# Editing a minibinder against a Sporomusaceae nucleotidyltransferase

The surface this binder covered was mostly helical, a stretch of tyrosines, leucines and small side chains with charged residues along its edges. It belonged to a predicted nucleotidyltransferase from Sporomusaceae, and the binder was an 83-residue miniprotein. Every structure and every effect on binding described here was a computational prediction, and none was measured.

The target sequence: MAGQPAKRVGVNEVRGKILPLCQERPTIAAVFLFGSYGTCYQTQFSDIDLGVLFFPDGIPNLRGEMGLAGAFSSALGRDDVDLVIMNKAPLPLRYRIVAEGEILYEKDYVYTSDFLAATYKYFLDYNIDYRMFMAEYSRSLKEAYKVNG

The starting binder: MKKAYELAKSYVELFKELSENGIPIPPSIIELFKNRILLEVPEEFKEEVDYKLTKVMEPFSEDSEEEYNEEDFEELKEFLLSN

The predicted pose of the binder on its target:
Amino acid sequence: MAGQPAKRVGVNEVRGKILPLCQERPTIAAVFLFGSYGTCYQTQFSDIDLGVLFFPDGIPNLRGEMGLAGAFSSALGRDDVDLVIMNKAPLPLRYRIVAEGEILYEKDYVYTSDFLAATYKYFLDYNIDYRMFMAEYSRSLKEAYKVNG
Amino acid sequence: MKKAYELAKSYVELFKELSENGIPIPPSIIELFKNRILLEVPEEFKEEVDYKLTKVMEPFSEDSEEEYNEEDFEELKEFLLSN
């Protein structure tokens, strides 16, 4: 039924539709679904956000990226598909895709596990720096309001 | 199965650090790391290693109420290094 609130069915449908495309392209290592599509927050207006991880020697240039976005849109029958090249994404976005998303396709556990482990390790460093900054900021606020004693 | 042990040790050390920093790990990501280790495990041992890895790694899943048990890791280590 169209408009069914069971979001797991929508994710499985997306997975099935993109599988032949992913299998035909040896440079794709993994594909993640992220954003609101396939979650309890999905609406009929939600974009399909895809994070695509490529093997290092297959990362597309702009023309290749546009062609791939077109191929995903065609496979899904939609024009609201957003594509992120995970190899080039900023760390916060890479972490979000990995930690909050769902894997739809994986061609190679070796490369993908290395990429994920590295992403988590880099995020550990980023998160530590962020917390140190917030602690210093909070301390500065307390000192600014403190009665001198 | 020395390579499998080295991967398991490395991933568990990472998971402990993530846990100490309050960074949750989705179950699907735990499964992905487990499958990576299983690539280094002969077919005849995959079921047993899968079971032991699950016991070790499940506590790190964001949905888990289980606590990591060092004895589970020692059992995994012994199995991997003895076979």

In the starting model, the binder's first helix lay against the target from A117 to R131. The loop after it reached target Y95, A99, F123 and L124, and the second helix covered V98 and the region from Y109 to Y120. Each candidate was made from the working design, meaning the best one so far, and compared with it.

## I25L and E31R

Binder I25, in the loop, only grazed target Y120, while E31 in the second helix had no lasting contact. With both edits present, the binder's hold was predicted to tighten, and this candidate became the working design.

L25 now rested against Y120, and binder S28 and I29 picked up target I103. R31 stayed clear of the target. A better fit of leucine against the aromatic ring was a plausible reason, though neither edit was tested alone.

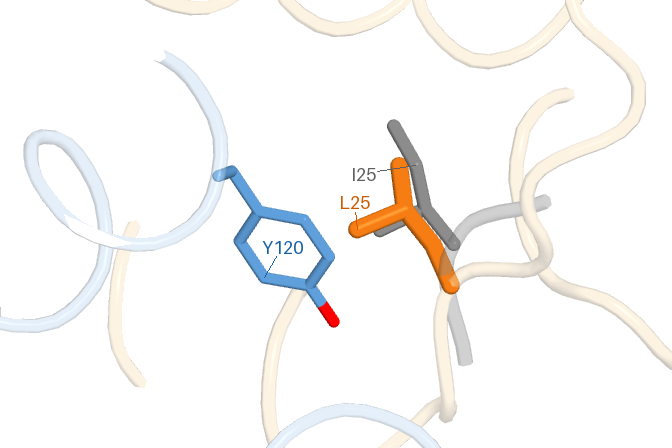
I25L beside target Y120, with the old side chain in gray, the new one in orange and the target's residues in blue. Throughout, dashed lines are the polar contacts of just the one model drawn; the discussion ignores those that don't recur across predictions.

## F33V

Binder F33, in the second helix, lay across target S113, L116 and A117. The computed verdict on valine was greatly reduced binding, and the edit was dropped.

V33 made no consistent contact, and new hydrogen bonds from binder Y11 to target S113 did not compensate. The target's small serine and alanine probably left a hollow that took a large side chain to fill.

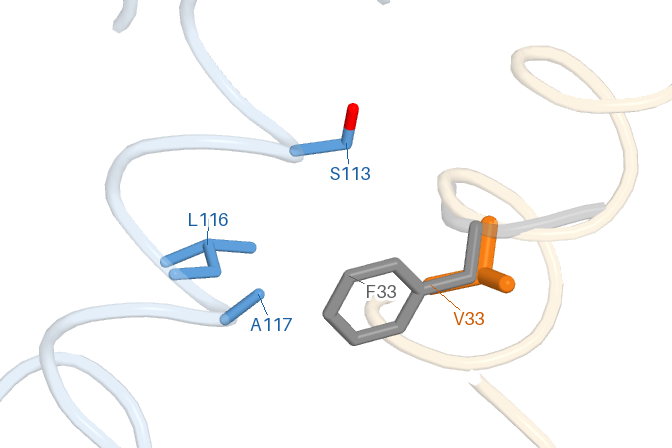
F33V with target S113, L116 and A117.

## I23K and S28M

Binder I23 sat in the loop among target Y95, Y120, F123 and L124, and S28 in the second helix touched target I103. In this variant, predicted recognition of the target was poorer than in the working design.

K23 merely brushed Y95 and F123, while M28 reached target E102 as well as I103. A charged lysine likely suited the hydrophobic cluster badly, although the methionine could have contributed to the loss.

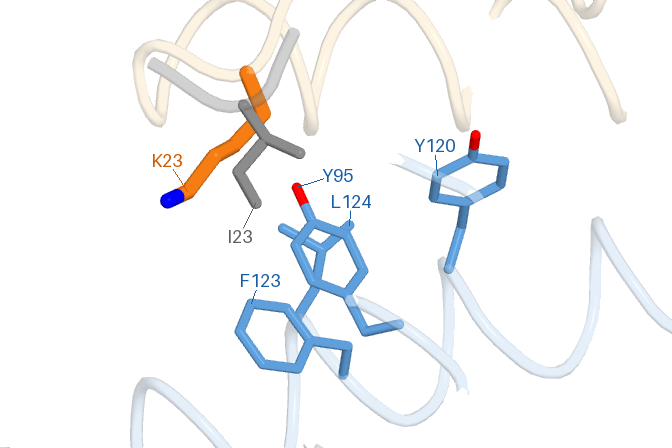
I23K with target Y95, Y120, F123 and L124.

## F33S

This candidate put serine in place of the binder phenylalanine that covered target S113, L116 and A117. Relative to the working design, expected affinity was sharply lowered.

The binder could not be placed reliably, so its new contacts were unknown. Together with the valine result, this suggested that position 33 needed the ring's broad nonpolar surface.

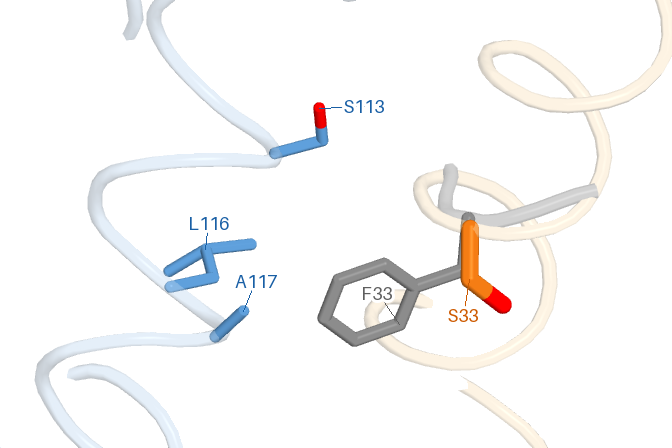
F33S laid onto the earlier design's pose, with target S113, L116 and A117.

## S28K and L32I

Both edits fell in the binder's second helix, where S28 touched target I103 and L32 met I103, T112, S113 and L116. Following the pair, modelled affinity decreased steeply.

No trustworthy arrangement of the complex emerged. The added charge, the altered branching or their combination could have been responsible.

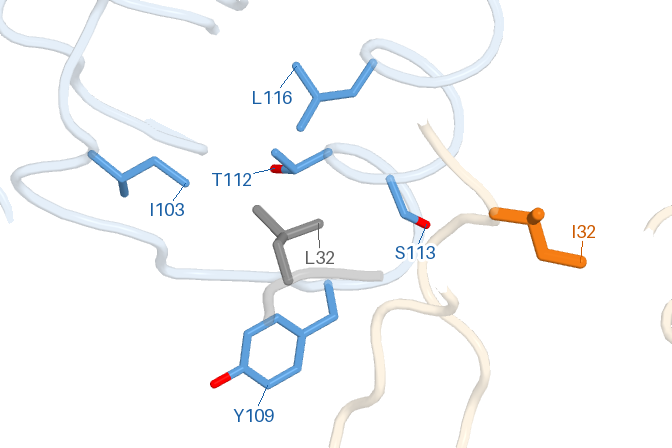
L32I laid onto the earlier design's pose, with target I103, Y109, T112, S113 and L116.

## L39V

Binder L39, late in the second helix, leaned on target Y109. Shortening it to valine came out as a predicted loss.

V39 still touched Y109, but binder N35 lost its hydrogen bond to that tyrosine, and binder I29 traded target L116 for Y120. The shorter side chain may have let the helix settle differently.

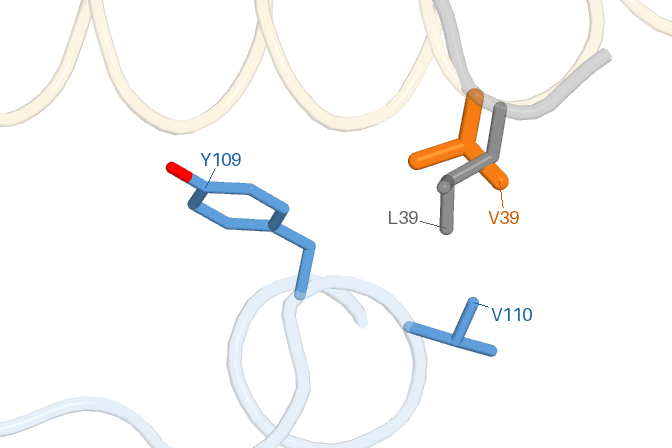
L39V with target Y109 and V110.

## L18I and R36L

Binder L18 in the first helix contacted target Y120 and L124, and R36 in the second lay along target Y109, V110 and S113. With these edits in place, the binder's hold was expected to loosen greatly.

The predicted complex was too uncertain to read contacts from, and this candidate alone could not separate the two edits.

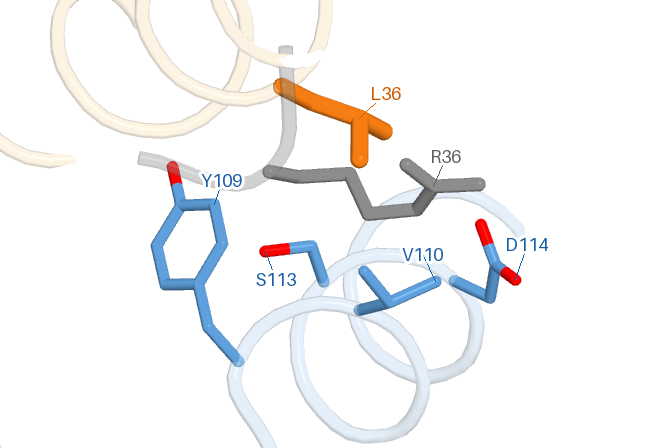
R36L with target Y109, V110, S113 and D114.

## L18Y and N35Q

Binder L18 touched target Y120 and L124, while N35 in the second helix hydrogen-bonded to target Y109. The verdict on enlarging both was reduced binding in the prediction.

Y18 kept those neighbors and added a hydrogen bond to the Y120 backbone. Q35 still touched Y109 but without the hydrogen bond, and binder I23 lost target Y95. Either crowding near the loop or the longer amide might have outweighed the new bond.

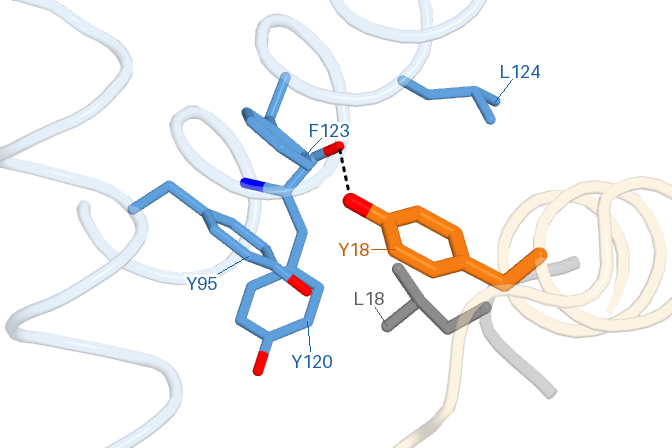
L18Y with target Y95, Y120, F123 and L124.

## R36N

Here asparagine replaced the binder arginine that ran along target Y109, V110 and S113. Predicted recognition was about equal to that of the working design, which kept its arginine.

N36 retained Y109 and S113 and gave up V110. Apparently neither arginine's length nor its charge was essential.

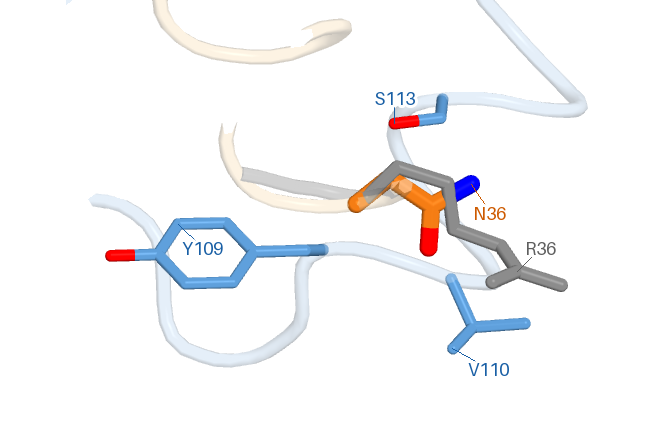
R36N with target Y109, V110 and S113.

## I29L

Binder I29, early in the second helix, nestled among target V98, I103 and L116. With its isomer leucine there, computed affinity was lowered by a wide margin.

L29 touched V98 and Y120 instead, and binder S28 lost target I103. Since size and hydrophobicity hardly changed, the site probably selected for shape.

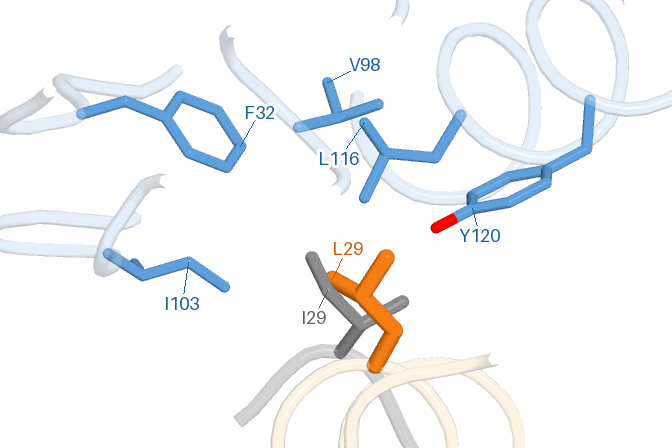
I29L with target F32, V98, I103, L116 and Y120.

## L25N and N35G

Binder L25 in the loop rested on target Y120, and N35 in the second helix hydrogen-bonded to target Y109. After these edits, predicted affinity fell far below that of the working design.

Both new residues only skimmed their tyrosines, and binder I23 lost target Y120 and L124. Asparagine offered less nonpolar surface and glycine tends to destabilize helices, so either could have done the damage.

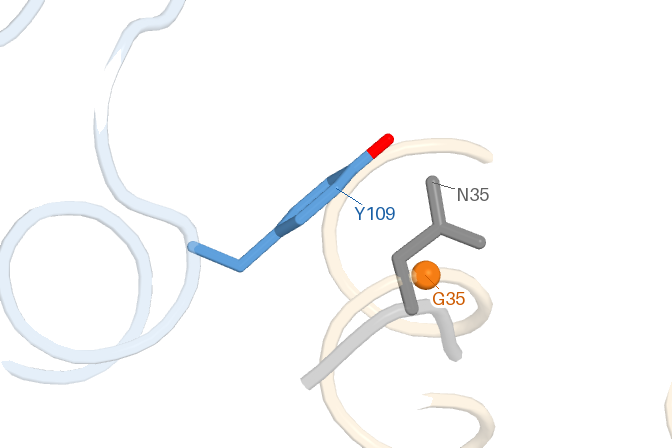
N35G with target Y109.

## R36L

This time leucine alone replaced binder R36, the neighbor of target Y109, V110 and S113. The computed result was a large loss.

There was no dependable pose to inspect. Because asparagine had been tolerated, the position seemed to need polarity more than charge. This edit could also have accounted for the earlier loss alongside L18I, leaving that edit's own effect unknown.

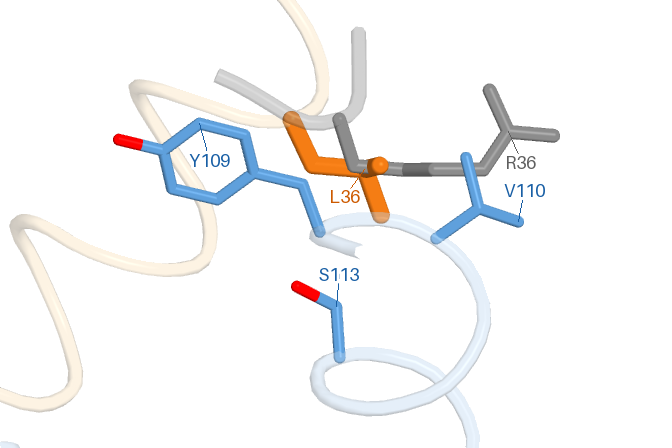
R36L with target Y109, V110 and S113.

## Y11F

Binder Y11, in the first helix, made only glancing contact with target S113. With its hydroxyl removed, the binder's hold was predicted to stay about the same, and the edit was not kept.

F11 had no persistent contact, suggesting that the hydroxyl had contributed little.

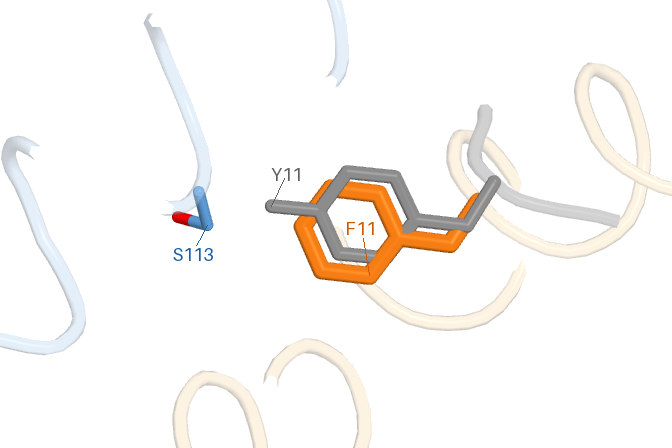
Y11F with target S113.

## I29F

This edit put an aromatic ring where binder I29 met target V98, I103 and L116. The modelled verdict was much weaker binding.

F29 kept those partners and added the target's F32 and Y120. Yet binder P26 lost target A99, and binder S28 and L32 both lost I103. The ring may have made room for itself by pushing its neighbors away, which again pointed to a demand for isoleucine's shape.

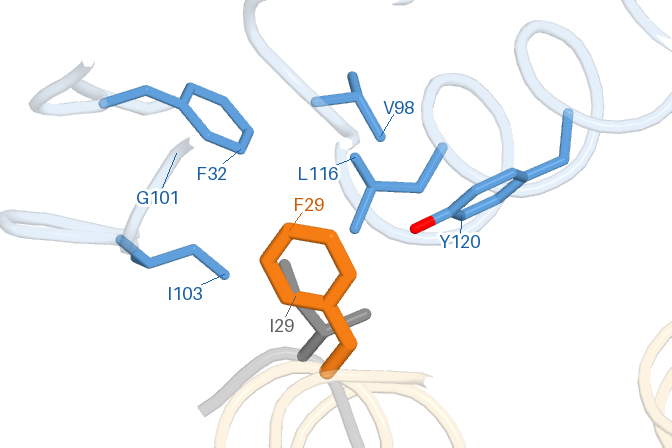
I29F with target F32, V98, G101, I103, L116 and Y120.

## E17Q

Binder E17, in the first helix, lay against target L124. In the glutamine variant, expected recognition roughly matched the working design, which remained unchanged.

Q17 kept the same contact, though binder S28 slipped off target I103. The contact with L124 probably relied on the carbon chain that glutamate and glutamine share.

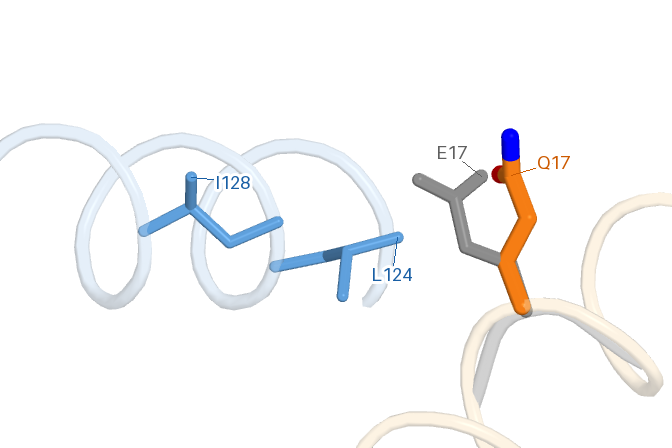
E17Q with target L124 and I128.

## L32I

Binder L32, which met target I103, T112, S113 and L116 from the second helix, was now changed on its own. Predicted affinity was raised, and this candidate became the working design.

I32 kept S113 and L116, and its backbone hydrogen-bonded to target Y109. Elsewhere, binder L14 gained target K121, I23 gained N127 and I29 gained Y120, while L14 lost A117, P26 lost A99 and S28 lost I103. The binder seemed to have settled into a better overall fit. In hindsight, the earlier loss with S28K likely came from the lysine or from the pairing.

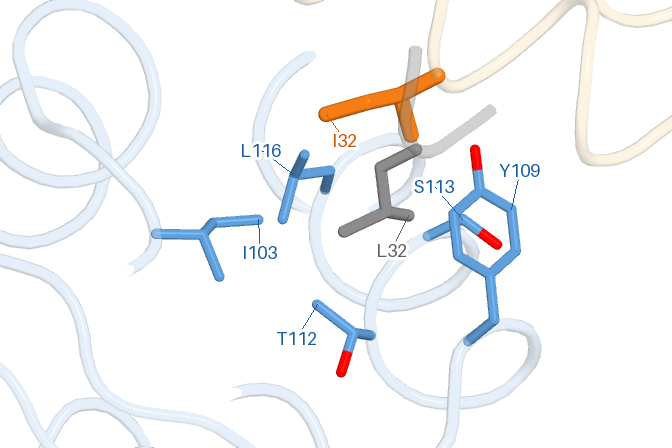
L32I with target I103, Y109, T112, S113 and L116.

## L14D and I23A

Binder L14 in the first helix now touched target Y120 and K121, and loop residue I23 met target Y95, Y120, F123, L124 and N127. With both replaced, computed affinity decreased sharply.

D14 formed a salt bridge with K121, but A23 fell out of contact, and binder I32 lost its backbone hydrogen bond. The charge pair apparently could not repay the hydrophobic packing given up across the two sites.

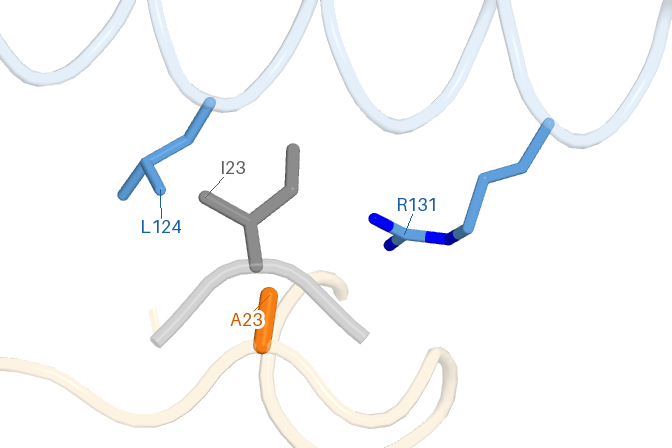
I23A, with the old binder laid onto the new pose, near target L124 and R131.

## L14A

Binder L14, lying against target Y120 and K121, was trimmed to alanine. The prediction came back as a heavy loss.

A14 no longer reached the target, and binder I23 lost Y120 as well. Leucine likely both covered that tyrosine and helped keep the loop seated beside it.

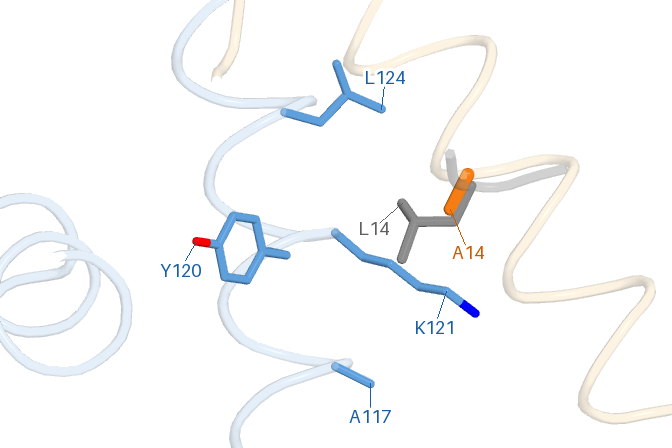
L14A with target A117, Y120, K121 and L124.

## The design with I25L, E31R and L32I

The best design carried these three edits. Its predicted binding was far better than that of the start, and its interface was modelled with confidence.

The final sequence: MKKAYELAKSYVELFKELSENGIPLPPSIIRIFKNRILLEVPEEFKEEVDYKLTKVMEPFSEDSEEEYNEEDFEELKEFLLSN

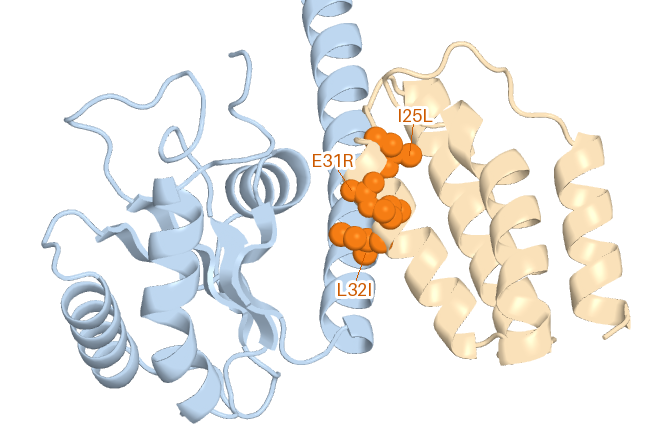
The whole final complex, with the target in pale blue, the binder in pale orange and the side chains that differ from the start as orange spheres.

## What this target wanted from a binder

The predictions favored a hydrophobic cluster around target Y120 and L124, built from binder leucines at 14, 18 and 25 and isoleucines at 23 and 29. Beside it, they favored binder I32 and F33 over target S113, L116 and A117. Single edits supported the choices at 14, 29, 32 and 33, whereas the evidence for 18, 23 and 25 came only from paired edits.

Near target Y109, the favored binder had leucine at 39, asparagine at 35 (also tested only in pairs) and a polar residue at 36. Arginine and asparagine served about equally there, and in the final model R36 formed a salt bridge with target D114. Binder positions 11 and 17 tolerated conservative edits.

The predictions argued against shrinking binder residues 14, 33 or 39, placing leucine at 36, or swapping I29 for leucine or phenylalanine. Less directly, they also argued against charged or polar side chains in the hydrophobic cluster. Even leucine and isoleucine were not interchangeable, with isoleucine preferred at both 29 and 32.